Designing a nanobody against an Alteromonadaceae thioredoxin

The target is a thiol-disulfide isomerase or thioredoxin from Alteromonadaceae: MRHFSRITRKLCLPVLIVTTLLTQGVMAKQPAPDLLLTTATGQHKLSDYQGQVVYLDFWASWCKPCQRSFPWMNAMQQKYAGRGFTVVAINVDTDRKLADQFLAMLPATFPVAFDPEGTAPALYKVPGMPTSYLIDHTGQLRLAHQGFHIQKQNQYEQEIVTLLEEMESSQ

The starting nanobody, numbered sequentially along its chain: EVQLVESGGGLVQPGGSLRLSCVGSGRSFSDYIFGWYRQAPGQEPEFLARILRPGFIIYADSVKGRFTISRDLAKSTVYLQMDYLKPEDTAVYYCNALDGRELKRAWGQGTQVTVSS

Modelled complex:
């Protein structure tokens, strides 16, 4: 009987073809938690961006590194939007006027949502501002960044390009 | 599966305007991401404009300010309004639709635009 549990290798021979493919090609992927996004023009869901590579950014008006990340995010949006990239930025200010003052100084060319209740950062377990996530075109969380470090901008951009190349090769 | 048919191409003088239409057959037209692309002979396809499911619009820098993408969900139609046309806009224009859930893309067969005096 104990050799019979090892004869599950016979049961796995037709499944081995499938199991081998699954174990070789499957990485532990975590779906990005879906969010209701409240923008200046209406409401939609984060899952509505499936089919795009998404840079999901949590920010606040009091966040000094966010003043450096916004110009970079605008540049990434401009450079890669044609390849199917978008930034989605979630503001967590409880006072909307502070967010509006920040955006007047540093306009966004990408969607901005407002979450004064802090529901989205709680769901994502955001440890501080800024925090950013890369979500692939299938809606899976791939990478997270805590803070924004100017010296890592080339690394951040390469991570975007890698996900775009994965999407392009899957087409 | 959505099927797409473009129309509205033709010959136009420099500085003129054309409106391209892309009519889709299928339900839930709002579930799709729509794009316009063009390809001139001997060149790679060029992205022009995209309208995302929430209605957010992206333009290529080369056409920003001259081209306008829009959609009419009730008519299952996506438009590309092209103003101030130049000879370098001469190409075959394609629309596409991406189903955001199934990640399947459909292309139209294309419509020729020729800008010449």
């Amino acid at each position: 009987m104990r050799h019979f549990s090892r004869i599950t290798r016979k049961l796995c021979l037709p499944v081995l073809i499938v199991t081998t493919l699954l174990t070789q090609g499957v990485m532990a992927k975590q779906p990005a938690p879906d969010l209701l996004l409240t923008t200046a023009t209406g409401q939609h869901k984060l899952s509505d961006y499936q089919g795009q590579v998404v840079y999901l950014d949590f920010w606040a008006s009091w966040c000094k590194p966010c003043q450096r990340s916004f110009p970079w995010m605008n540049a990434m949006q401009q450079k890669y939007a044609g390849r199917g990239f978008t930034v989605v930025a979630i503001n967590v200010d409880t006072d909307r006027k502070l967010a509006d003052q920040f955006l007047a100084m540093l306009p966004a060319t990408f969607p901005v949502a407002f979450d004064p209740e802090g529901t989205a950062p709680a769901l994502y377990k955001v440890p501080g501002m800024p925090t950013s996530y890369l979500i692939d075109h299938t809606g899976q969380l791939r990478l997270a960044h805590q803070g924004f470090h100017i010296q890592k901008q080339n690394q951040y951009e390469q991570e975007i390009v890698t996900l775009l190349e994965e999407m392009e090769s899957s087409q | 599966e959505v099927q797409l048919v473009e129309s509205g191409g033709g010959l136009v003088q420099p500085g003129g305007s054309l409106r391209l239409s892309c009519v889709g057959s299928g339900r839930s037209f709002s579930d799709y991401i729509f794009g316009w692309y063009r390809q001139a002979p001997g060149q790679e396809p060029e992205f022009l404009a995209r309208i995302l499911r929430p209605g957010f619009i992206i333009y290529a820098d080369s056409v920003k300010g001259r081209f306008t993408i829009s959609r009419d969900l009730a008519k299952s139609t996506v438009y590309l309004q092209m103003d101030y046309l130049k000879p370098e806009d001469t190409a075959v224009y394609y629309c596409n639709a991406l189903d955001g859930r199934e990640l399947k893309r459909a292309w139209g067969q294309g419509t020729q635009v020729t800008v010449s005096s």

Every structure and outcome here is a computed prediction, and none is a measurement.

1. What does P54S do in the nanobody's CDR2? Predicted binding hardly changes, and the starting design remains the incumbent. Proline packs against the target's H44, D48 and Y49, whereas serine forms a hydrogen bond with D48. Neighboring contacts also rearrange, and the gains seem to offset the losses.

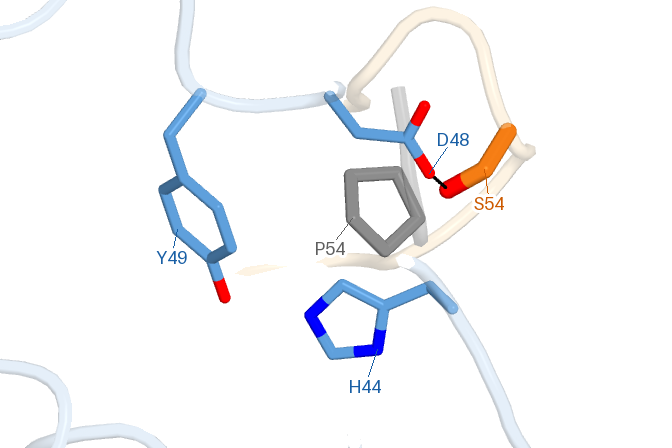
P54S beside target H44, D48 and Y49, with the old side chain gray, the new one orange and target residues blue. In every panel, a dashed line is a polar contact in that particular model; some don't hold up in repeat predictions, and the text doesn't count them.

2. How do G100E and R105K fare together in CDR3? The pair is predicted to destabilize the complex severely. G100 only grazes the target's Q50, and R105 its Q171, yet the variant has no reliable pose. The added negative charge may be unwelcome near the target's D48, but neither mutation is tested alone.

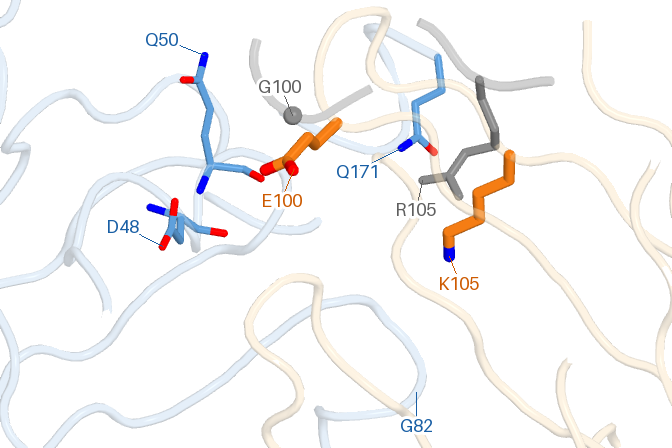
G100E and R105K with target D48, Q50, G82 and Q171.

3. What about G100V by itself? It is predicted to bind worse. Position 100 gains a backbone hydrogen bond to the target's Q50, but binder R53 stops packing on target D48, and binder L103 on target T138. Those losses probably outweigh the new bond.

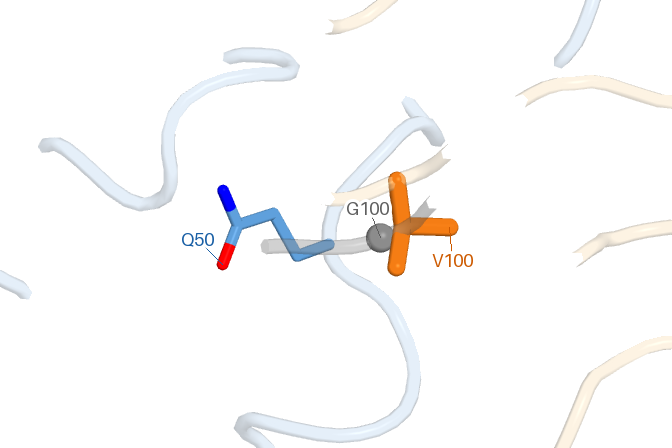
G100V beside target Q50.

4. What follows from I58L in CDR2? The model predicts far worse binding. Isoleucine rests against the target's A81, while the leucine variant cannot be placed with confidence. The two side chains differ only in branching, and this contact does not explain so large an effect.

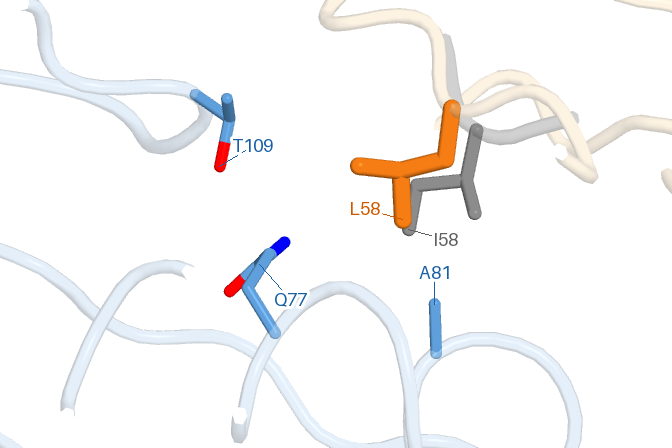
I58L with target Q77, A81 and T109.

5. How does CDR2 take R50L with R53S? The complex is predicted to be strongly destabilized, with no dependable pose. In the incumbent, R50 donates hydrogen bonds to the target backbone at A81 and G82, and R53 forms a salt bridge with target D48. Leucine cannot donate such bonds and serine has no charge, so either loss could matter.

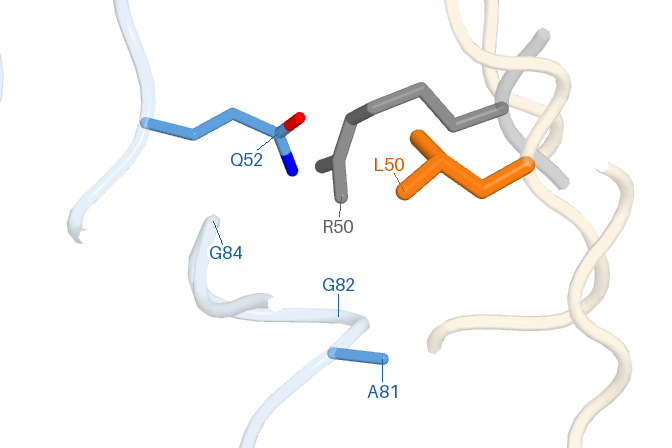
R50L with target Q52, A81, G82 and G84.

6. What happens with L52H and F56R, both in CDR2? This variant is predicted to bind much worse. L52 lies against the target's Y49 and Q52, and F56 against its F110 and P111. No convincing pose emerges with the polar replacements, suggesting that at least one position needs its nonpolar surface.

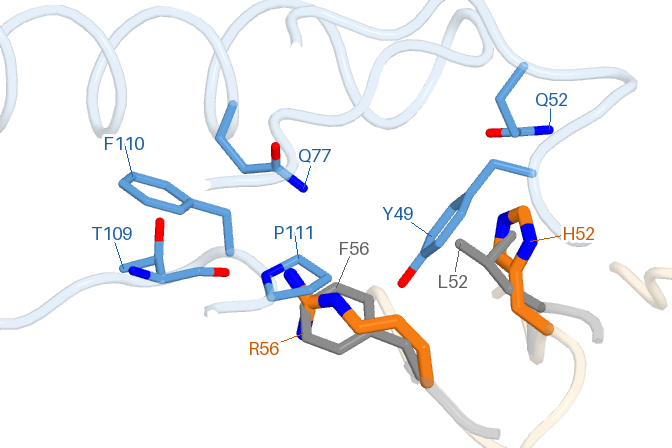
L52H and F56R, laid onto the earlier pose, with target Y49, Q52, Q77, T109, F110 and P111.

7. And if CDR2 receives R53P and F56W? Marked destabilization is predicted, and the binder's placement is uncertain. Proline cannot keep the salt bridge to target D48, and it restricts the loop backbone. Tryptophan may be too large beside target F110 and P111, but the two effects cannot be separated.

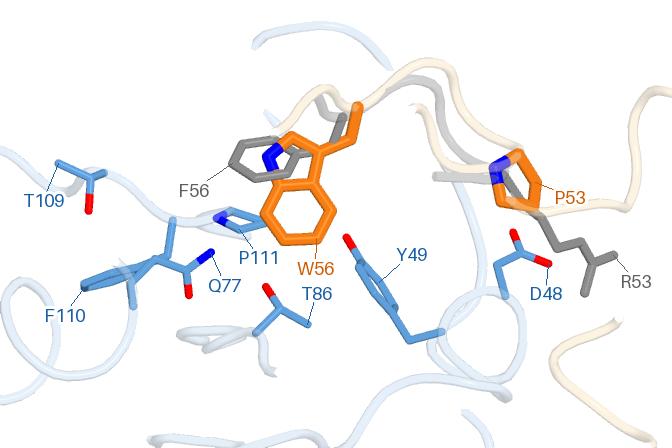
R53P and F56W, laid onto the earlier pose, with target D48, Y49, Q77, T86, T109, F110 and P111.

8. Where do F56Y in CDR2 and R105Y in CDR3 lead? They are predicted to bind far worse, without a trustworthy pose. The first adds a hydroxyl to the ring that meets target F110 and P111, and the second removes a charge at the edge, near target Q171. The old contacts do not tell us which is responsible.

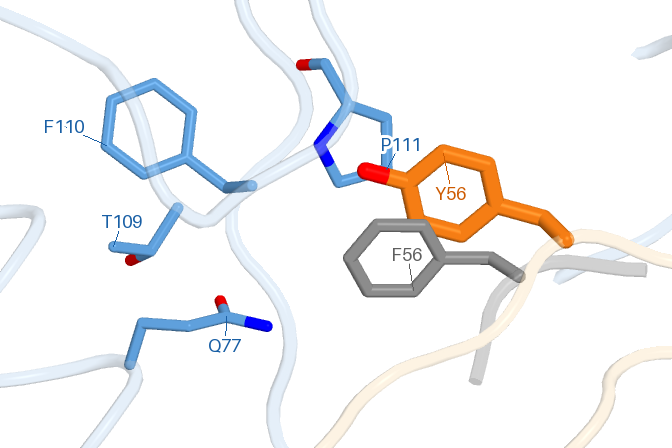
F56Y with target Q77, T109, F110 and P111.

9. What comes of I33T in CDR1 with I58Y in CDR2? The pair is predicted to stabilize the complex, and it becomes the incumbent. Tyrosine keeps the contact with target A81, adds packing on Q77 and hydrogen-bonds to T86. Threonine just brushes target Q52, where isoleucine brushed Q50 too. The tyrosine's reach is a plausible explanation, though the credit belongs to the pair.

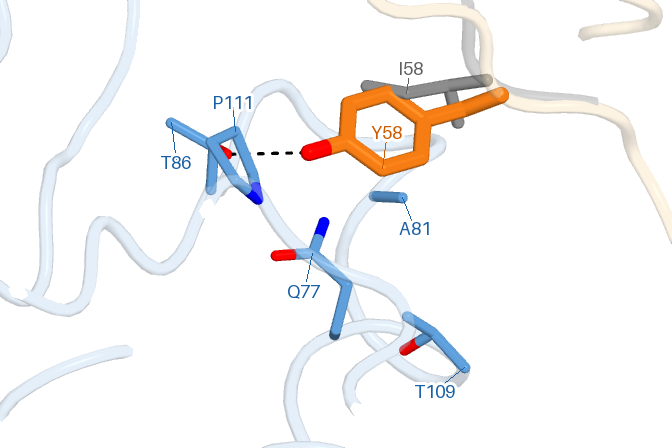
I58Y with target Q77, A81, T86, T109 and P111.

10. What does G100V do in this background? Now it is predicted to bind better, and it is carried forward. The backbone hydrogen bond to target Q50 appears as in round 3, but the earlier packing losses do not recur, and binder R101 gains a salt bridge to target D48. The value of this mutation apparently depends on the surrounding loops.

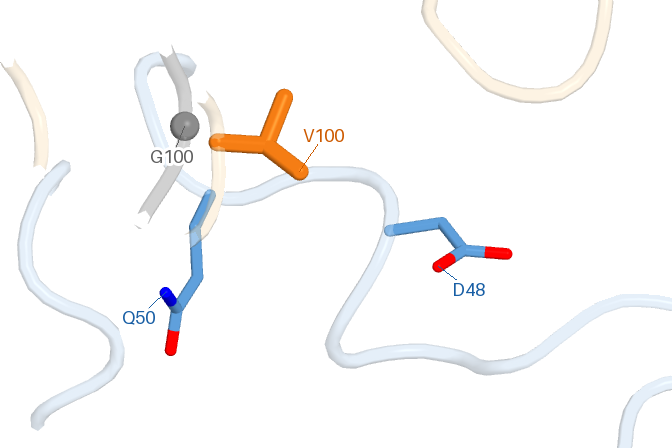
G100V with target D48 and Q50.

11. How does P54S combine with Y58I, a return to the original residue? Together they are predicted to stabilize the complex, giving a new incumbent with a shifted pose. S54 trades proline's packing for a hydrogen bond to target D48. I58 settles on target P111, giving up tyrosine's contacts with Q77, A81 and T86. Binder Y37 and F47 gain packing on target G82 and A81 respectively, and binder R50 swaps its bond to G82 for one to target Q52. Binder L52 leaves Q52, and V100 loses its backbone bond. Since P54S alone is neutral in round 1, the benefit probably reflects the whole rearrangement.

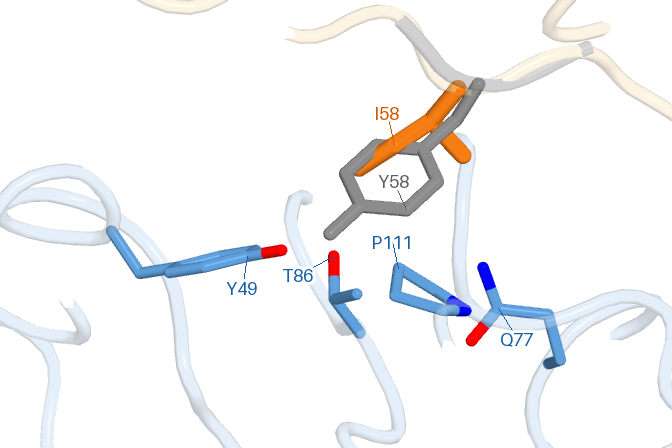
Y58I, with the old binder laid onto the new pose, beside target Y49, Q77, T86 and P111.

12. What is the effect of F34M in CDR1 with K104R in CDR3? Predicted stability is essentially unchanged, so the incumbent stays. Neither position touches the target consistently, before or after, which fits the lack of effect.

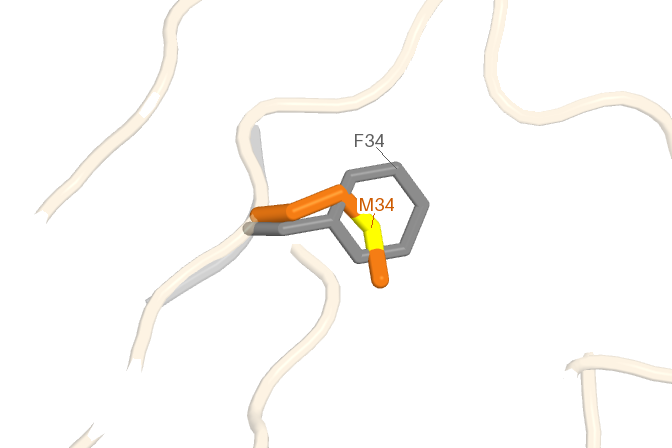
F34M, with no target residue close enough to be drawn.

13. What about T33N in CDR1? It is predicted to bind much worse. Threonine makes only glancing contact with the target's D48 and Q52, while asparagine hydrogen-bonds to the D48 backbone. The contacts do not explain the decline, so an extra hydrogen bond is no guarantee of improvement.

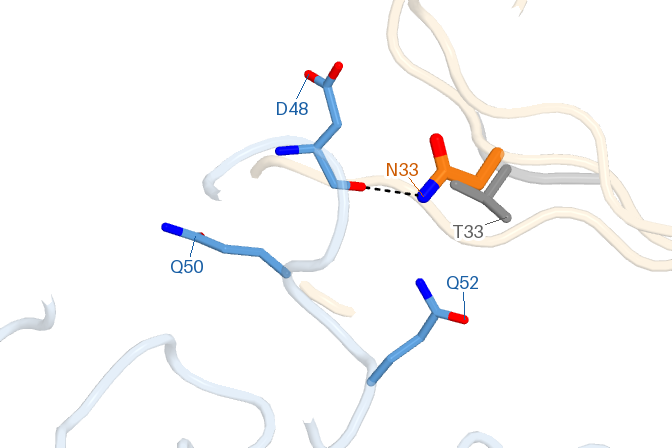
T33N with target D48, Q50 and Q52.

14. How does CDR3 respond to L103A with R105P? The prediction is heavy destabilization, with no settled pose. L103 packs on the target's Q50 and T138, while R105 skims its G51, G84 and Q171. Alanine removes most of that packing surface and proline may distort the loop, and either could contribute.

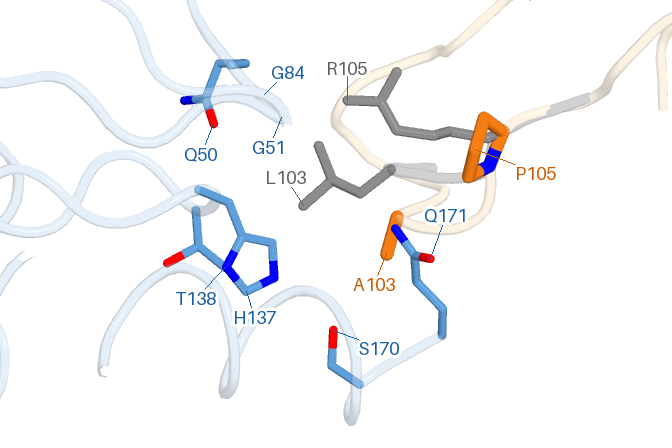
L103A and R105P, laid onto the earlier pose, with target Q50, G51, G84, H137, T138, S170 and Q171.

15. What do R53D and F56A bring to CDR2? Far worse binding is predicted, and the model finds no credible arrangement. Aspartate puts a negative charge where arginine pairs with target D48, and alanine removes the ring now lying against target T39, H44 and P111. Repulsion and lost packing are both plausible causes.

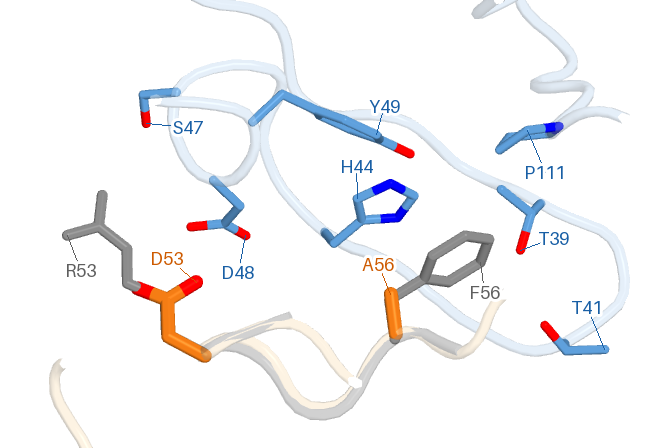
R53D and F56A, laid onto the earlier pose, with target T39, T41, H44, S47, D48, Y49 and P111.

16. What happens when CDR2 carries L52D and R53N? These mutations are predicted to destabilize the complex greatly, leaving its geometry in doubt. L52 packs on the target's D48 and Y49, so an acid here would likely face a like charge, while asparagine cannot keep the R53 salt bridge.

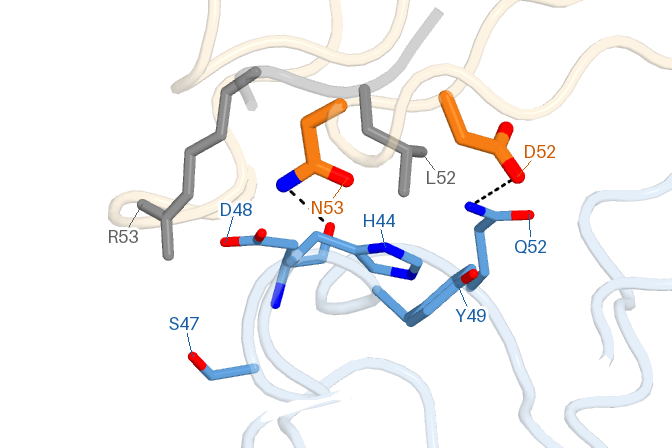
L52D and R53N with target H44, S47, D48, Y49 and Q52.

The best design is the incumbent from round 11, carrying I33T, P54S and G100V. It has a confidently modelled interface and is predicted to bind far better than the start: EVQLVESGGGLVQPGGSLRLSCVGSGRSFSDYTFGWYRQAPGQEPEFLARILRSGFIIYADSVKGRFTISRDLAKSTVYLQMDYLKPEDTAVYYCNALDVRELKRAWGQGTQVTVSS

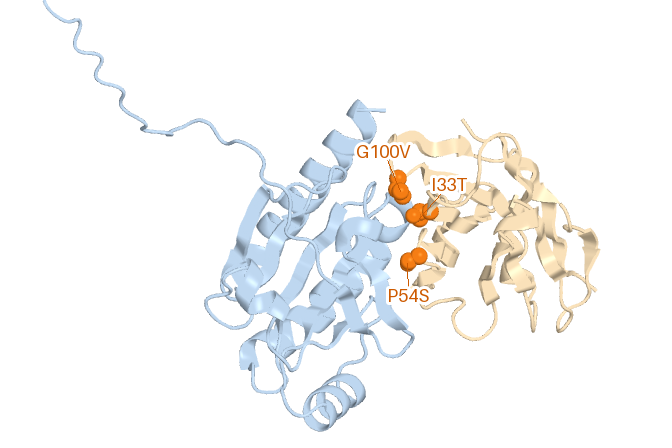
The final complex, target pale blue and binder pale orange, with side chains that differ from the start as orange spheres.

What, then, does this target want? The predictions favor a CDR2 built around the target's D48, with positively charged R53 for a salt bridge, small polar S54 for a hydrogen bond, and nonpolar L52 against D48 and Y49. Binder R50 supplies hydrogen bonds to target Q52 and the A81 backbone, while the framework rings Y37 and F47 cover the target's A81 and G82 between them.

Nonpolar side chains are favored around this center: binder F56 on target T39, H44 and P111, I58 on P111, L98 on G51, V100 on Q50, and L103 on Q50 and T138. Threonine at binder position 33 accompanies every improvement, and valine at 100 helps only after round 9.

The predictions argue most directly against leucine at binder position 58 and asparagine at 33, each tested alone. They also discourage acids near target D48 and replacing binder R50, L52, R53, F56, L103 or R105, although that evidence comes entirely from paired mutations.